Fitting an antibody to a bacterial peroxiredoxin

How can a binder cover greasy side chains while also satisfying the charges and backbone groups among them? That is the problem on this bacterial thioredoxin-dependent peroxiredoxin, where a loop, strands and a helix bring isoleucines, leucines and tyrosines close to lysines and arginines. All structures and outcomes here are computed, so they are plausible but untested.

The target: MNSETIRGIIIGKPAPAFTLQDNSGNFFNFLESIKVSPAILVFYLGDFTPVCTKQLCDYRDHIEQFHNLGMQLFGISKNDRASHKKFAEEHRFPFPLLTDPNNKVAKQYGCSSLFMLGNISRAVFIVNTKGIILYRYIEPTIITRRTSNDLVKVVHQLRENKLI

The starting antibody Fv: VH: QVQLQQPGTELVKPGASVKLSCKASGYTFTDYLMHWVKQRPGQGLEWIGHIYPGGEETNYNEKFKRMATLTVDKSSSTAYMQLSSLTSEDSAVYYCARLSDDGFYYLDYWGQGTSVTVSS VL: EIQMTQTTSSLSASLGDRVTISCRASQDINKEVNWYQQKPDGTVKLLIYYASNLASGVPSRFSGSGSGTDYSLTISNLEQEDIATYFCQQSPIILITFGGGTKLEIK

This is the structural model for those sequences.
């Protein structure tokens, strides 16, 4: 169990399917949503926390770069819809925040372990339109995060090789 | 106990195609990605692509996409790579290698490699 | 693509020496690096995965370390059987790349 949270789900395999509610009350069916464009899944620890806010604000401030590269972006945490709605409104996030009760989806993606006592590691996954995981990054500490620049570099590499 | 068996040599004429085999044993074939790797004489390792036998999904290095085709035969636990329109620059050793399934992304078992020689 | 650089292509050392082989990634790969040994007969096997985990059956004289962009493989007590070429390989992205290899010879 101890190694599952550090590994994440394996690259090259189908991403686990899920349906979660977004901050607007709409249901996000993951497999249907990615058919139109590849997705960046951002698993974060919680709404209104300093590192998560910094991370998501960075993505907000650079959202046009992701859109110009044909990418959708989704934030995922255990917080309920009301929290997500408030968090997204206060920071004007231009992407959905998905409610993952009890971190169920995060656990399916390998972002949690018994050492975490139900908590998750901050993580990013990139999934193509066929539902295949092309990139994963699981933060080694609660204070680190992927920047928009880090992710834009990865997306460029994937596009250069026609993998997205 | 895990084994990946590859033929030792293949001789091919320029312009022809070859289908390389990699017979797996000692594990559940459909649960693990199979990767293919090229090595020219005196050169480094170059990733060609992979196939997931369970759903037959493939991903290729763009450099090889026009010449390499990855397939599997689930009933014989055998992975195949077809290389088409071969030139002398395609003379190399071609390895199959299995990707681990423990959440770490490493090639845990390798075939012995097939030496492909393209000559007239 | 993520480039993996092994600046030393060939290395000579004496039996019993401590040898360090370096590998640098073109971006932060969060310890998602593996090390492989290729013997002169062409046989390839995994030595180290996720920067520092020793693969099953690999002698404890092999170790891996590093973080961010800089990684290394260390052989603490060089033996004759360690004559081989050593490759690093990145793993955080589906597009796999290998370092150019470091050929280890014994004086």
């Amino acid at each position: 169990m101890n190694s599952e949270t550090i590994r994440g789900i394996i690259i090259g395999k189908p991403a686990p399917a899920f349906t979660l509610q977004d901050n607007s009350g709409n249901f996000f069916n993951f497999l249907e949503s990615i058919k139109v464009s590849p997705a960046i899944l951002v698993f974060y620890l919680g709404d209104f926390t300093p590192v998560c806010t910094k991370q998501l604000c960075d993505y907000r401030d650079h959202i046009e770069q992701f859109h110009n590269l044909g990418m959708q972006l989704f934030g995922i945490s255990k917080n309920d819809r009301a929290s997500h709605k408030k968090f997204a409104e206060e920071h004007r996030f231009p992407f959905p925040l998905l409610t993952d009760p009890n971190n169920k989806v995060a656990k399916q993606y390998g972002c949690s372990s018994l050492f975490m006592l139900g908590n998750i590691s901050r993580a990013v996954f990139i999934v193509n339109t066929k539902g295949i995981i092309l990139y994963r990054y699981i933060e080694p500490t609660i204070i680190t995060r992927r920047t928009s620049n880090d992710l834009v570099k990865v997306v460029h590499q994937l596009r250069e090789n026609k993998l997205i | 106990q895990v084994q990946l068996q590859q033929p030792g040599t293949e001789l091919v004429k320029p312009g022809a195609s070859v289908k390389l085999s990699c017979k797996a044993s000692g594990y559940t074939f459909t649960d693990y990605l199979m990767h293919w790797v090229k090595q020219r004489p005196g050169q480094g390792l170059e990733w060609i692509g992979h196939i997931y036998p369970g759903g037959e999904e493939t991903n290729y290095n763009e450099k090889f996409k026009r010449m390499a085709t990855l397939t599997v035969d689930k009933s014989s636990s055998t992975a195949y790579m077809q290389l088409s329109s071969l030139t002398s620059e395609d003379s190399a050793v071609y390895y199959c290698a299995r990707l681990s399934d423990d959440g770490f992304y490493y090639l845990d078992y390798w075939g012995q490699g097939t030496s492909v020689t393209v000559s007239s | 693509e993520i480039q993996m650089t092994q600046t030393t292509s060939s290395l000579s050392a004496s039996l019993g020496d401590r040898v360090t082989i370096s590998c640098r990634a073109s971006q932060d790969i969060n310890k998602e690096v593996n090390w492989y040994q290729q013997k002169p007969d062409g046989t390839v096997k995994l030595l180290i995965y996720y920067a520092s985990n020793l693969a099953s059956g690999v002698p404890s004289r092999f170790s891996g370390s590093g973080s961010g962009t800089d990684y290394s493989l260390t052989i603490s007590n060089l033996e004759q059987e360690d004559i081989a070429t050593y490759f690093c390989q990145q793993s955080p992205i589906i597009l796999i790349t290998f370092g150019g290899g470091t050929k280890l010879e014994i004086k």

Numbering is sequential along each chain. Antibody residues are marked HC (heavy chain) or LC (light chain); unmarked residues are the target's. Each mutant is compared with the parent sequence, the best design so far.

Q: What follows from P to V at LC position 92, in CDR-L3?

A: Predicted affinity rises sharply, and this mutant becomes the parent sequence. Proline makes a backbone hydrogen bond with R136, whereas valine rests against Y135. That nonpolar contact may explain the gain, as may a less constrained backbone.

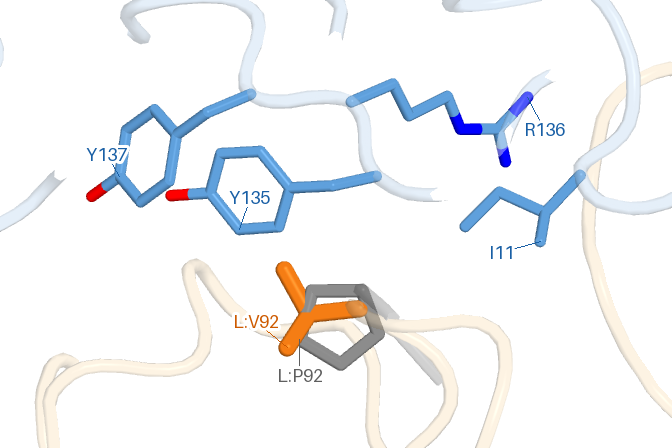
LC P to V at position 92 near target Y135 and R136, with the old side chain gray, the new orange and the target blue. Dashes in these pictures mark polar contacts in a single prediction; only those that persist from model to model count as bonds in the text.

Q: And G to L at HC position 103, in CDR-H3?

A: The calculation disfavors it. Leucine keeps the backbone hydrogen bond to R136 and adds contact with I6 and I9, so the contacts do not explain the loss. The loop may need glycine's flexibility.

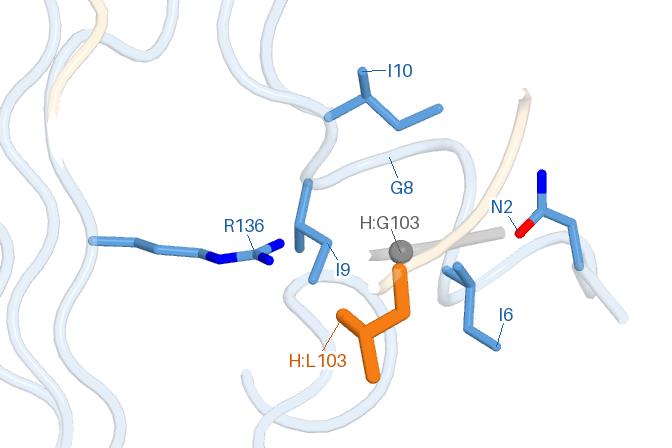
HC G to L at position 103, with target I6, I9 and R136.

Q: What about V to L at LC position 33, in CDR-L1?

A: It is predicted to be advantageous and is kept. Neither residue touches the target consistently, so any benefit is presumably indirect, perhaps through support of the loop.

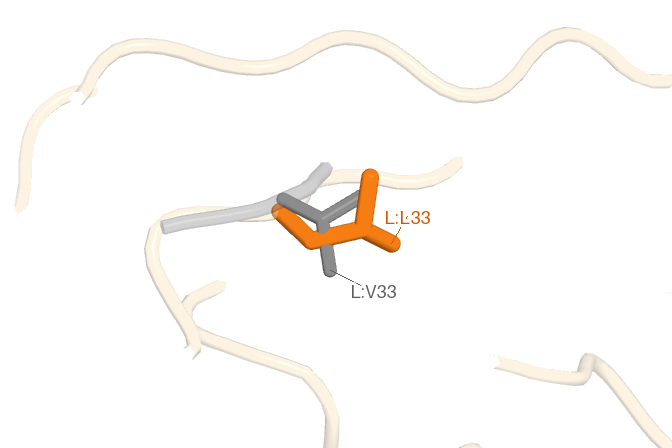
LC V to L at position 33, with no target residue close enough to draw.

Q: How does D to V at LC position 28 fare?

A: Predicted affinity falls steeply. Aspartate hydrogen-bonds to Y137 and forms a salt bridge with R146. Valine still touches Y137 but can make neither polar interaction, which probably accounts for the drop.

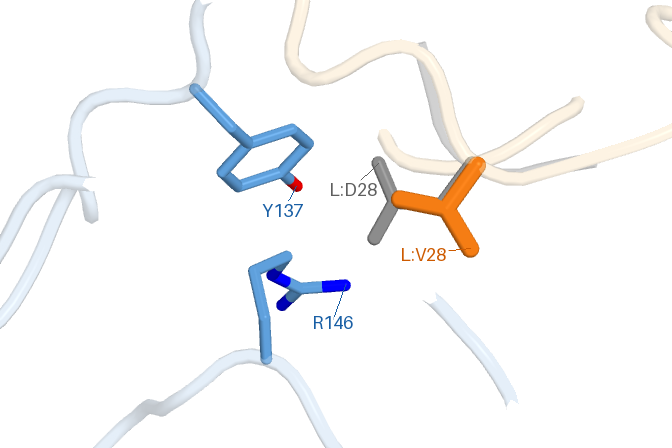
LC D to V at position 28, with target Y137 and R146.

Q: Suppose we combine Y to K at HC position 52, Y to R at HC position 105 and L to R at LC position 95?

A: This is predicted to be severely damaging. The original residues lie against K13 and P14, I10, and N161, respectively, but the mutant cannot be placed reliably. Adding positive charge near a site rich in lysine and arginine is one possible cause.

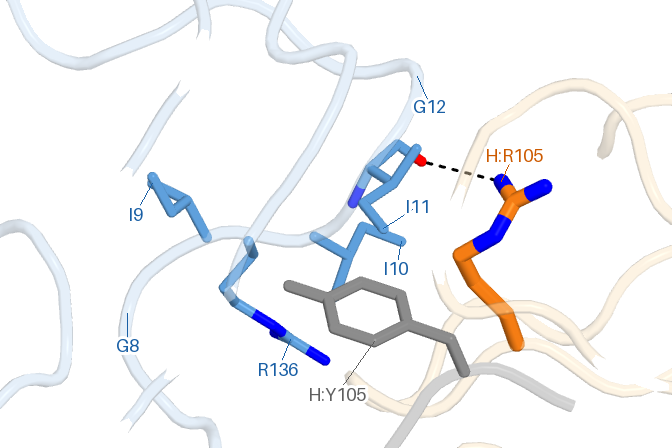
HC Y to R at position 105, with target I10, I11 and R136.

Q: What happens with V to L at LC position 92 and I to L at LC positions 93 and 94?

A: The mutant is far inferior by the score. The parent's backbone hydrogen bonds from LC V92 to R136 and LC I94 to L134 vanish. LC position 93 trades Y135 and L158 for Q157, and LC D28 loses its partners. Side chains branched next to the backbone favor extended conformations, so replacing them together may disturb the strand-like pairing.

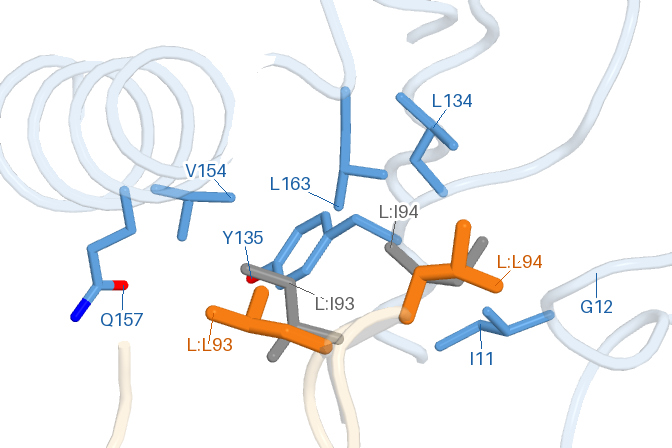
LC I to L at positions 93 and 94, with target L134, Y135 and Q157.

Q: Now take Y to I at HC position 105, S to A at LC position 91 and I to E at LC position 94. What results?

A: They are expected to reduce affinity greatly. HC I105 adds I11 and R136 to its I10 contact, and LC position 91 still only grazes I11. LC E94 keeps the backbone bond but puts a carboxylate among I11, L134 and L163. Burying that charge is a likely cost, though it is not tested alone.

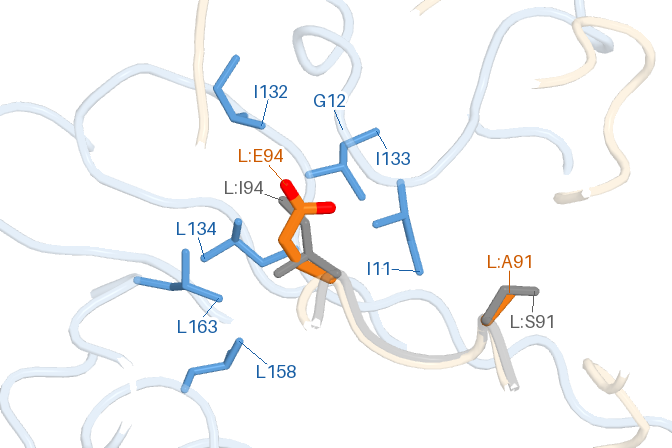
LC I to E at position 94 and S to A at position 91, with target I11, L134 and L163.

Q: What of L to G at HC position 99, Y to F at HC position 105 and N to F at LC position 30?

A: The combination is disfavored by the calculation. HC G99 gives up I10, while HC F105 holds it. LC F30 stays on Y137 but lacks asparagine's hydrogen bond to the I138 backbone, and LC D28 lets go of Y137. Any of these losses could contribute.

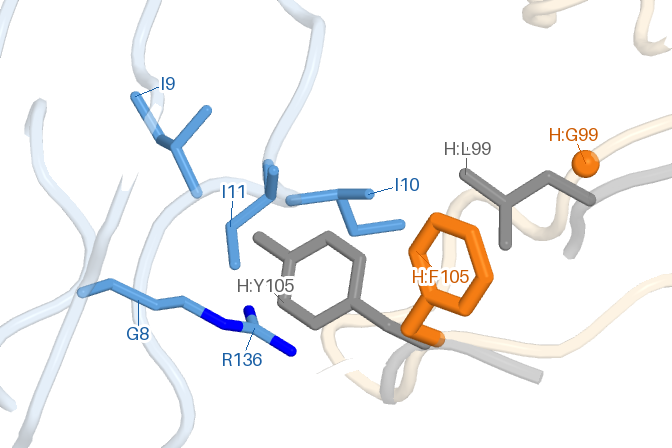
HC Y to F at position 105 and L to G at position 99, with target I10 and I11.

Q: What does N to H at LC position 30 do?

A: Predicted affinity falls a long way. Histidine also meets Y137 without bonding to I138, and the hydrogen bond from LC D28 to Y137 disappears. A ring may be too bulky for this polar network.

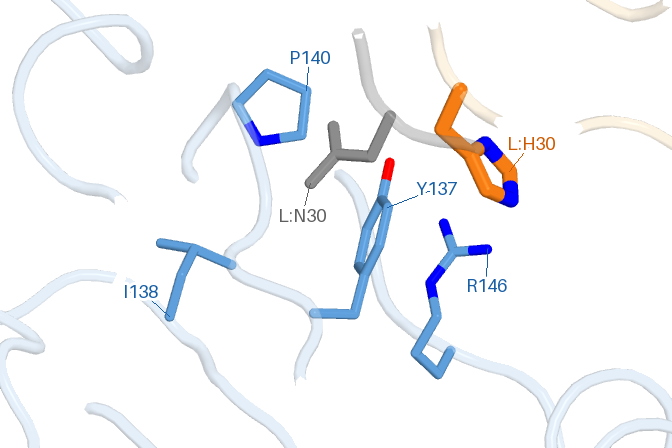
LC N to H at position 30, with target Y137, I138 and R146.

Q: Consider D to F at HC position 101, G to S at HC position 103 and V to P at LC position 92. Where do they lead?

A: The mutant is strongly disfavored by the calculation. HC F101 forfeits the salt bridge to K13, and restoring LC P92 removes the Y135 contact. HC S103 still bonds to R136. Both losses plausibly matter, but their shares are unknown.

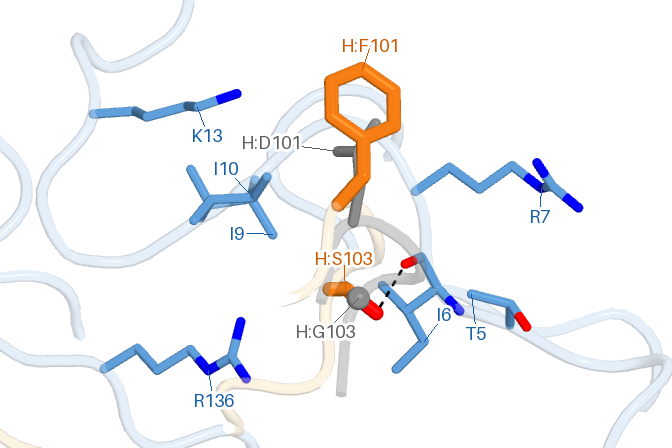
HC G to S at position 103 and D to F at position 101, with target K13 and R136.

Q: In CDR-H3, what comes of L to Q at HC position 99, D to N at HC position 102 and F to Y at HC position 104?

A: Together they are expected to enhance affinity, and all are carried forward. HC Q99 exchanges contact with I10 for a hydrogen bond to the I11 backbone. HC position 102 still has no lasting partner, and HC Y104 now brushes R136. Satisfying a backbone group may help, but no mutation can be credited alone.

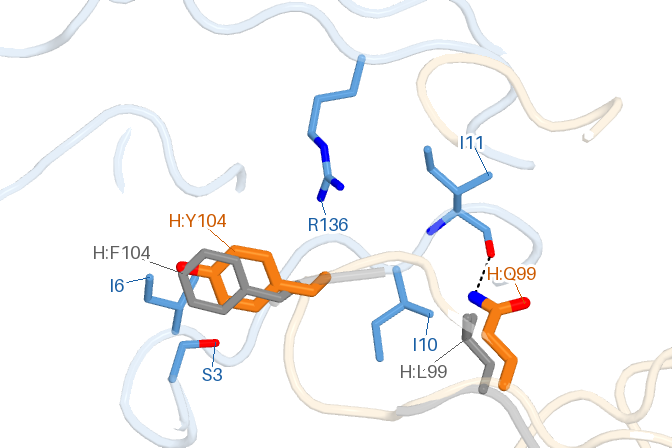
HC F to Y at position 104 and L to Q at position 99, with target I10, I11 and R136.

Q: What about Y to L at LC position 49, in the framework?

A: It is inferior by the score. Neither side chain stays in touch with the target, leaving the result unexplained by contacts.

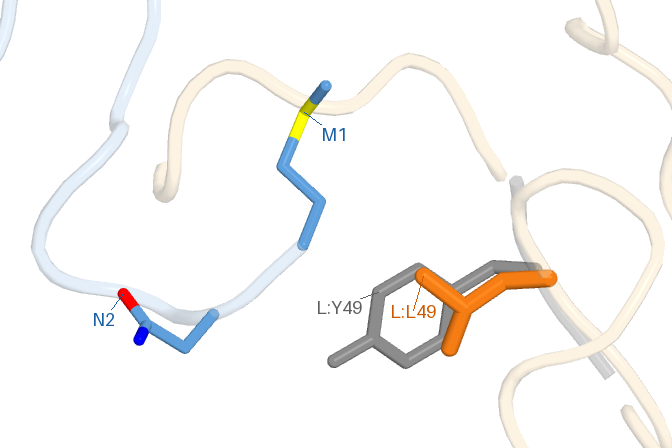
LC Y to L at position 49, with target M1 and N2.

Q: How do D to I at HC position 31, Y to V at HC position 52 and Y to T at HC position 104 perform?

A: They are predicted to be highly damaging. HC I31 retains the backbone bond to K13, and HC T104 still skims R136. HC V52, however, leaves K13 and P14 and scarcely reaches G12. Losing that broad aromatic surface is a reasonable suspect.

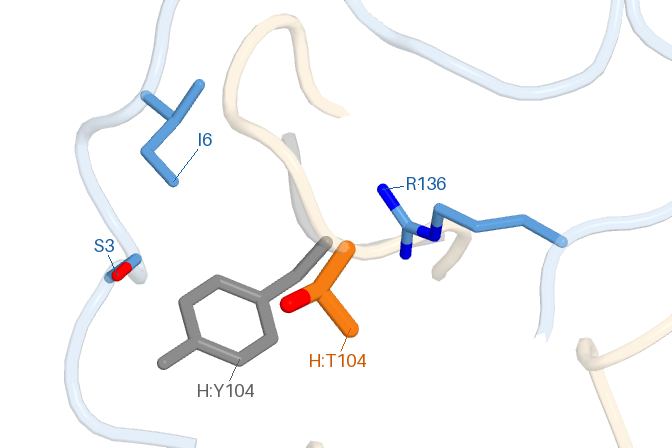
HC Y to T at position 104, with target S3, I6 and R136.

Q: What follows from E to I at HC position 57, N to S at LC position 30 and I to Y at LC position 93?

A: Predicted affinity rises, giving a new parent sequence. HC I57 settles onto P14 and I132, where glutamate only brushed P14. LC S30 bonds to R146 instead of I138, although LC D28 loses Y137. LC Y93 keeps Y135 and L158, reaches V154 and hydrogen-bonds to Q157. Fuller nonpolar coverage and new polar partners may share the credit.

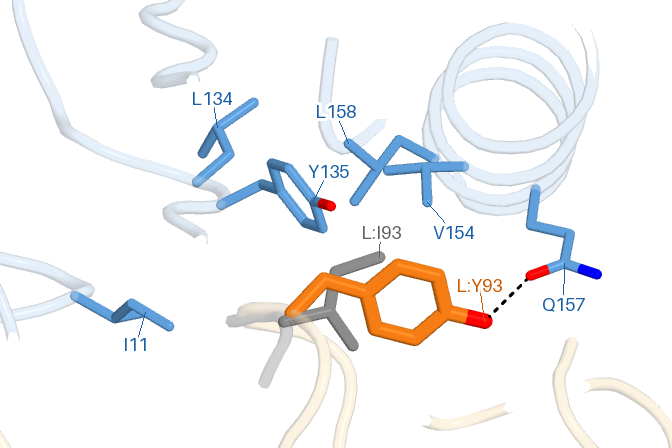
LC I to Y at position 93, with target Y135, V154, Q157 and L158.

Q: And H to N at HC position 50?

A: It is predicted to be tolerated, with essentially no change, so the parent stays. A glancing contact with G12 goes, as does the salt bridge from LC E32 to R136, suggesting that neither is decisive here.

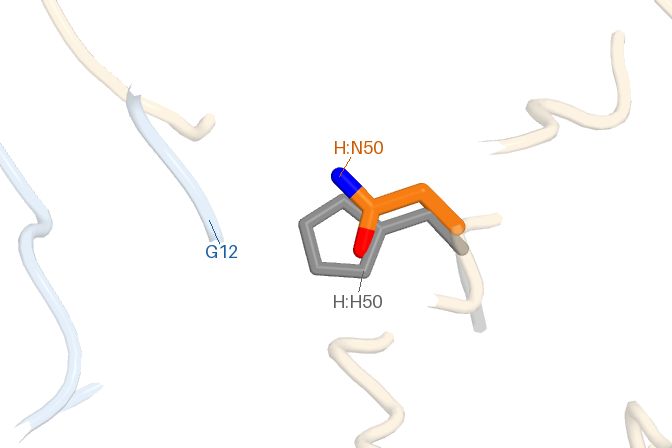
HC H to N at position 50, with target G12.

Q: What is the effect of L to S at LC position 95?

A: It is expected to reduce affinity markedly. Leucine lies against N161 and L163, which serine hardly reaches. HC E62 also loses its backbone bond to N161, and LC Y93 leaves V154. Nonpolar bulk here seems to steady neighboring contacts.

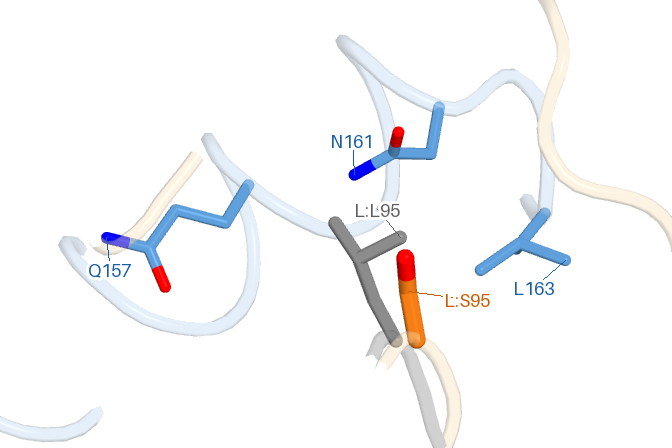
LC L to S at position 95, with target N161 and L163.

Q: What happens with I to W at LC position 94?

A: The mutant is far inferior by the score. Isoleucine nestles among I11, L134 and L163 and pairs with the L134 backbone; with tryptophan, no dependable arrangement emerges. The ring is probably too large.

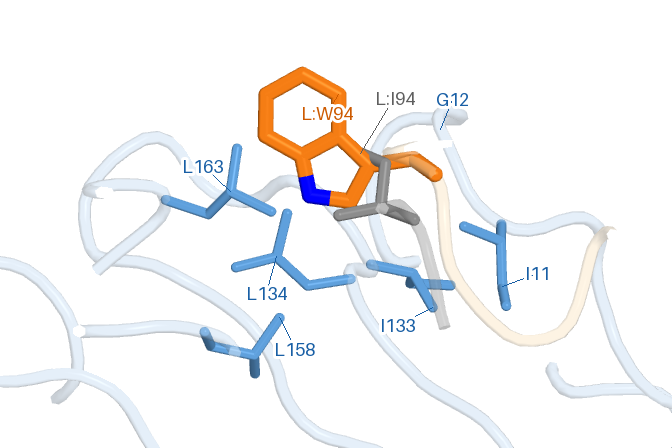
LC I to W at position 94, with target I11, L134 and L163.

The best design overall carries HC I57, Q99, N102 and Y104 with LC S30, L33, V92 and Y93. It is far superior to the start by the score, and its interface is modelled with confidence.

Its sequence: VH: QVQLQQPGTELVKPGASVKLSCKASGYTFTDYLMHWVKQRPGQGLEWIGHIYPGGEITNYNEKFKRMATLTVDKSSSTAYMQLSSLTSEDSAVYYCARQSDNGYYYLDYWGQGTSVTVSS VL: EIQMTQTTSSLSASLGDRVTISCRASQDISKELNWYQQKPDGTVKLLIYYASNLASGVPSRFSGSGSGTDYSLTISNLEQEDIATYFCQQSVYILITFGGGTKLEIK

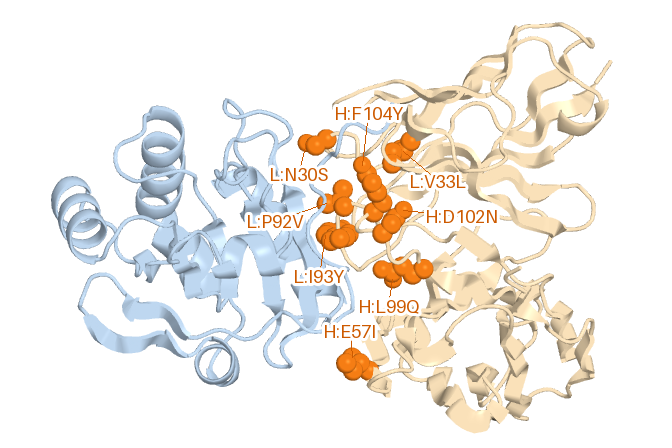
The final complex, with the target pale blue, the binder pale orange and the changed side chains as orange spheres.

What does this target want? The predictions favor a CDR-L3 fitted closely to the strand around L134 and Y135: valine at LC position 92, isoleucine at 94 and leucine at 95. They also favor, as a group, LC Y93 reaching the helix, HC I57 over P14 and I132, and a small polar residue at LC position 30. HC Y52 and D101 beside K13, HC Q99 at the I11 backbone and HC Y105 on I11 complete the favored pattern, though none is tested alone.

The calculations argue against rings at LC position 30, a small polar residue at LC 95, tryptophan or probably charge at LC 94, replacing HC G103, and adding several positive charges. Removing a polar contact to R146 without a substitute also appears costly.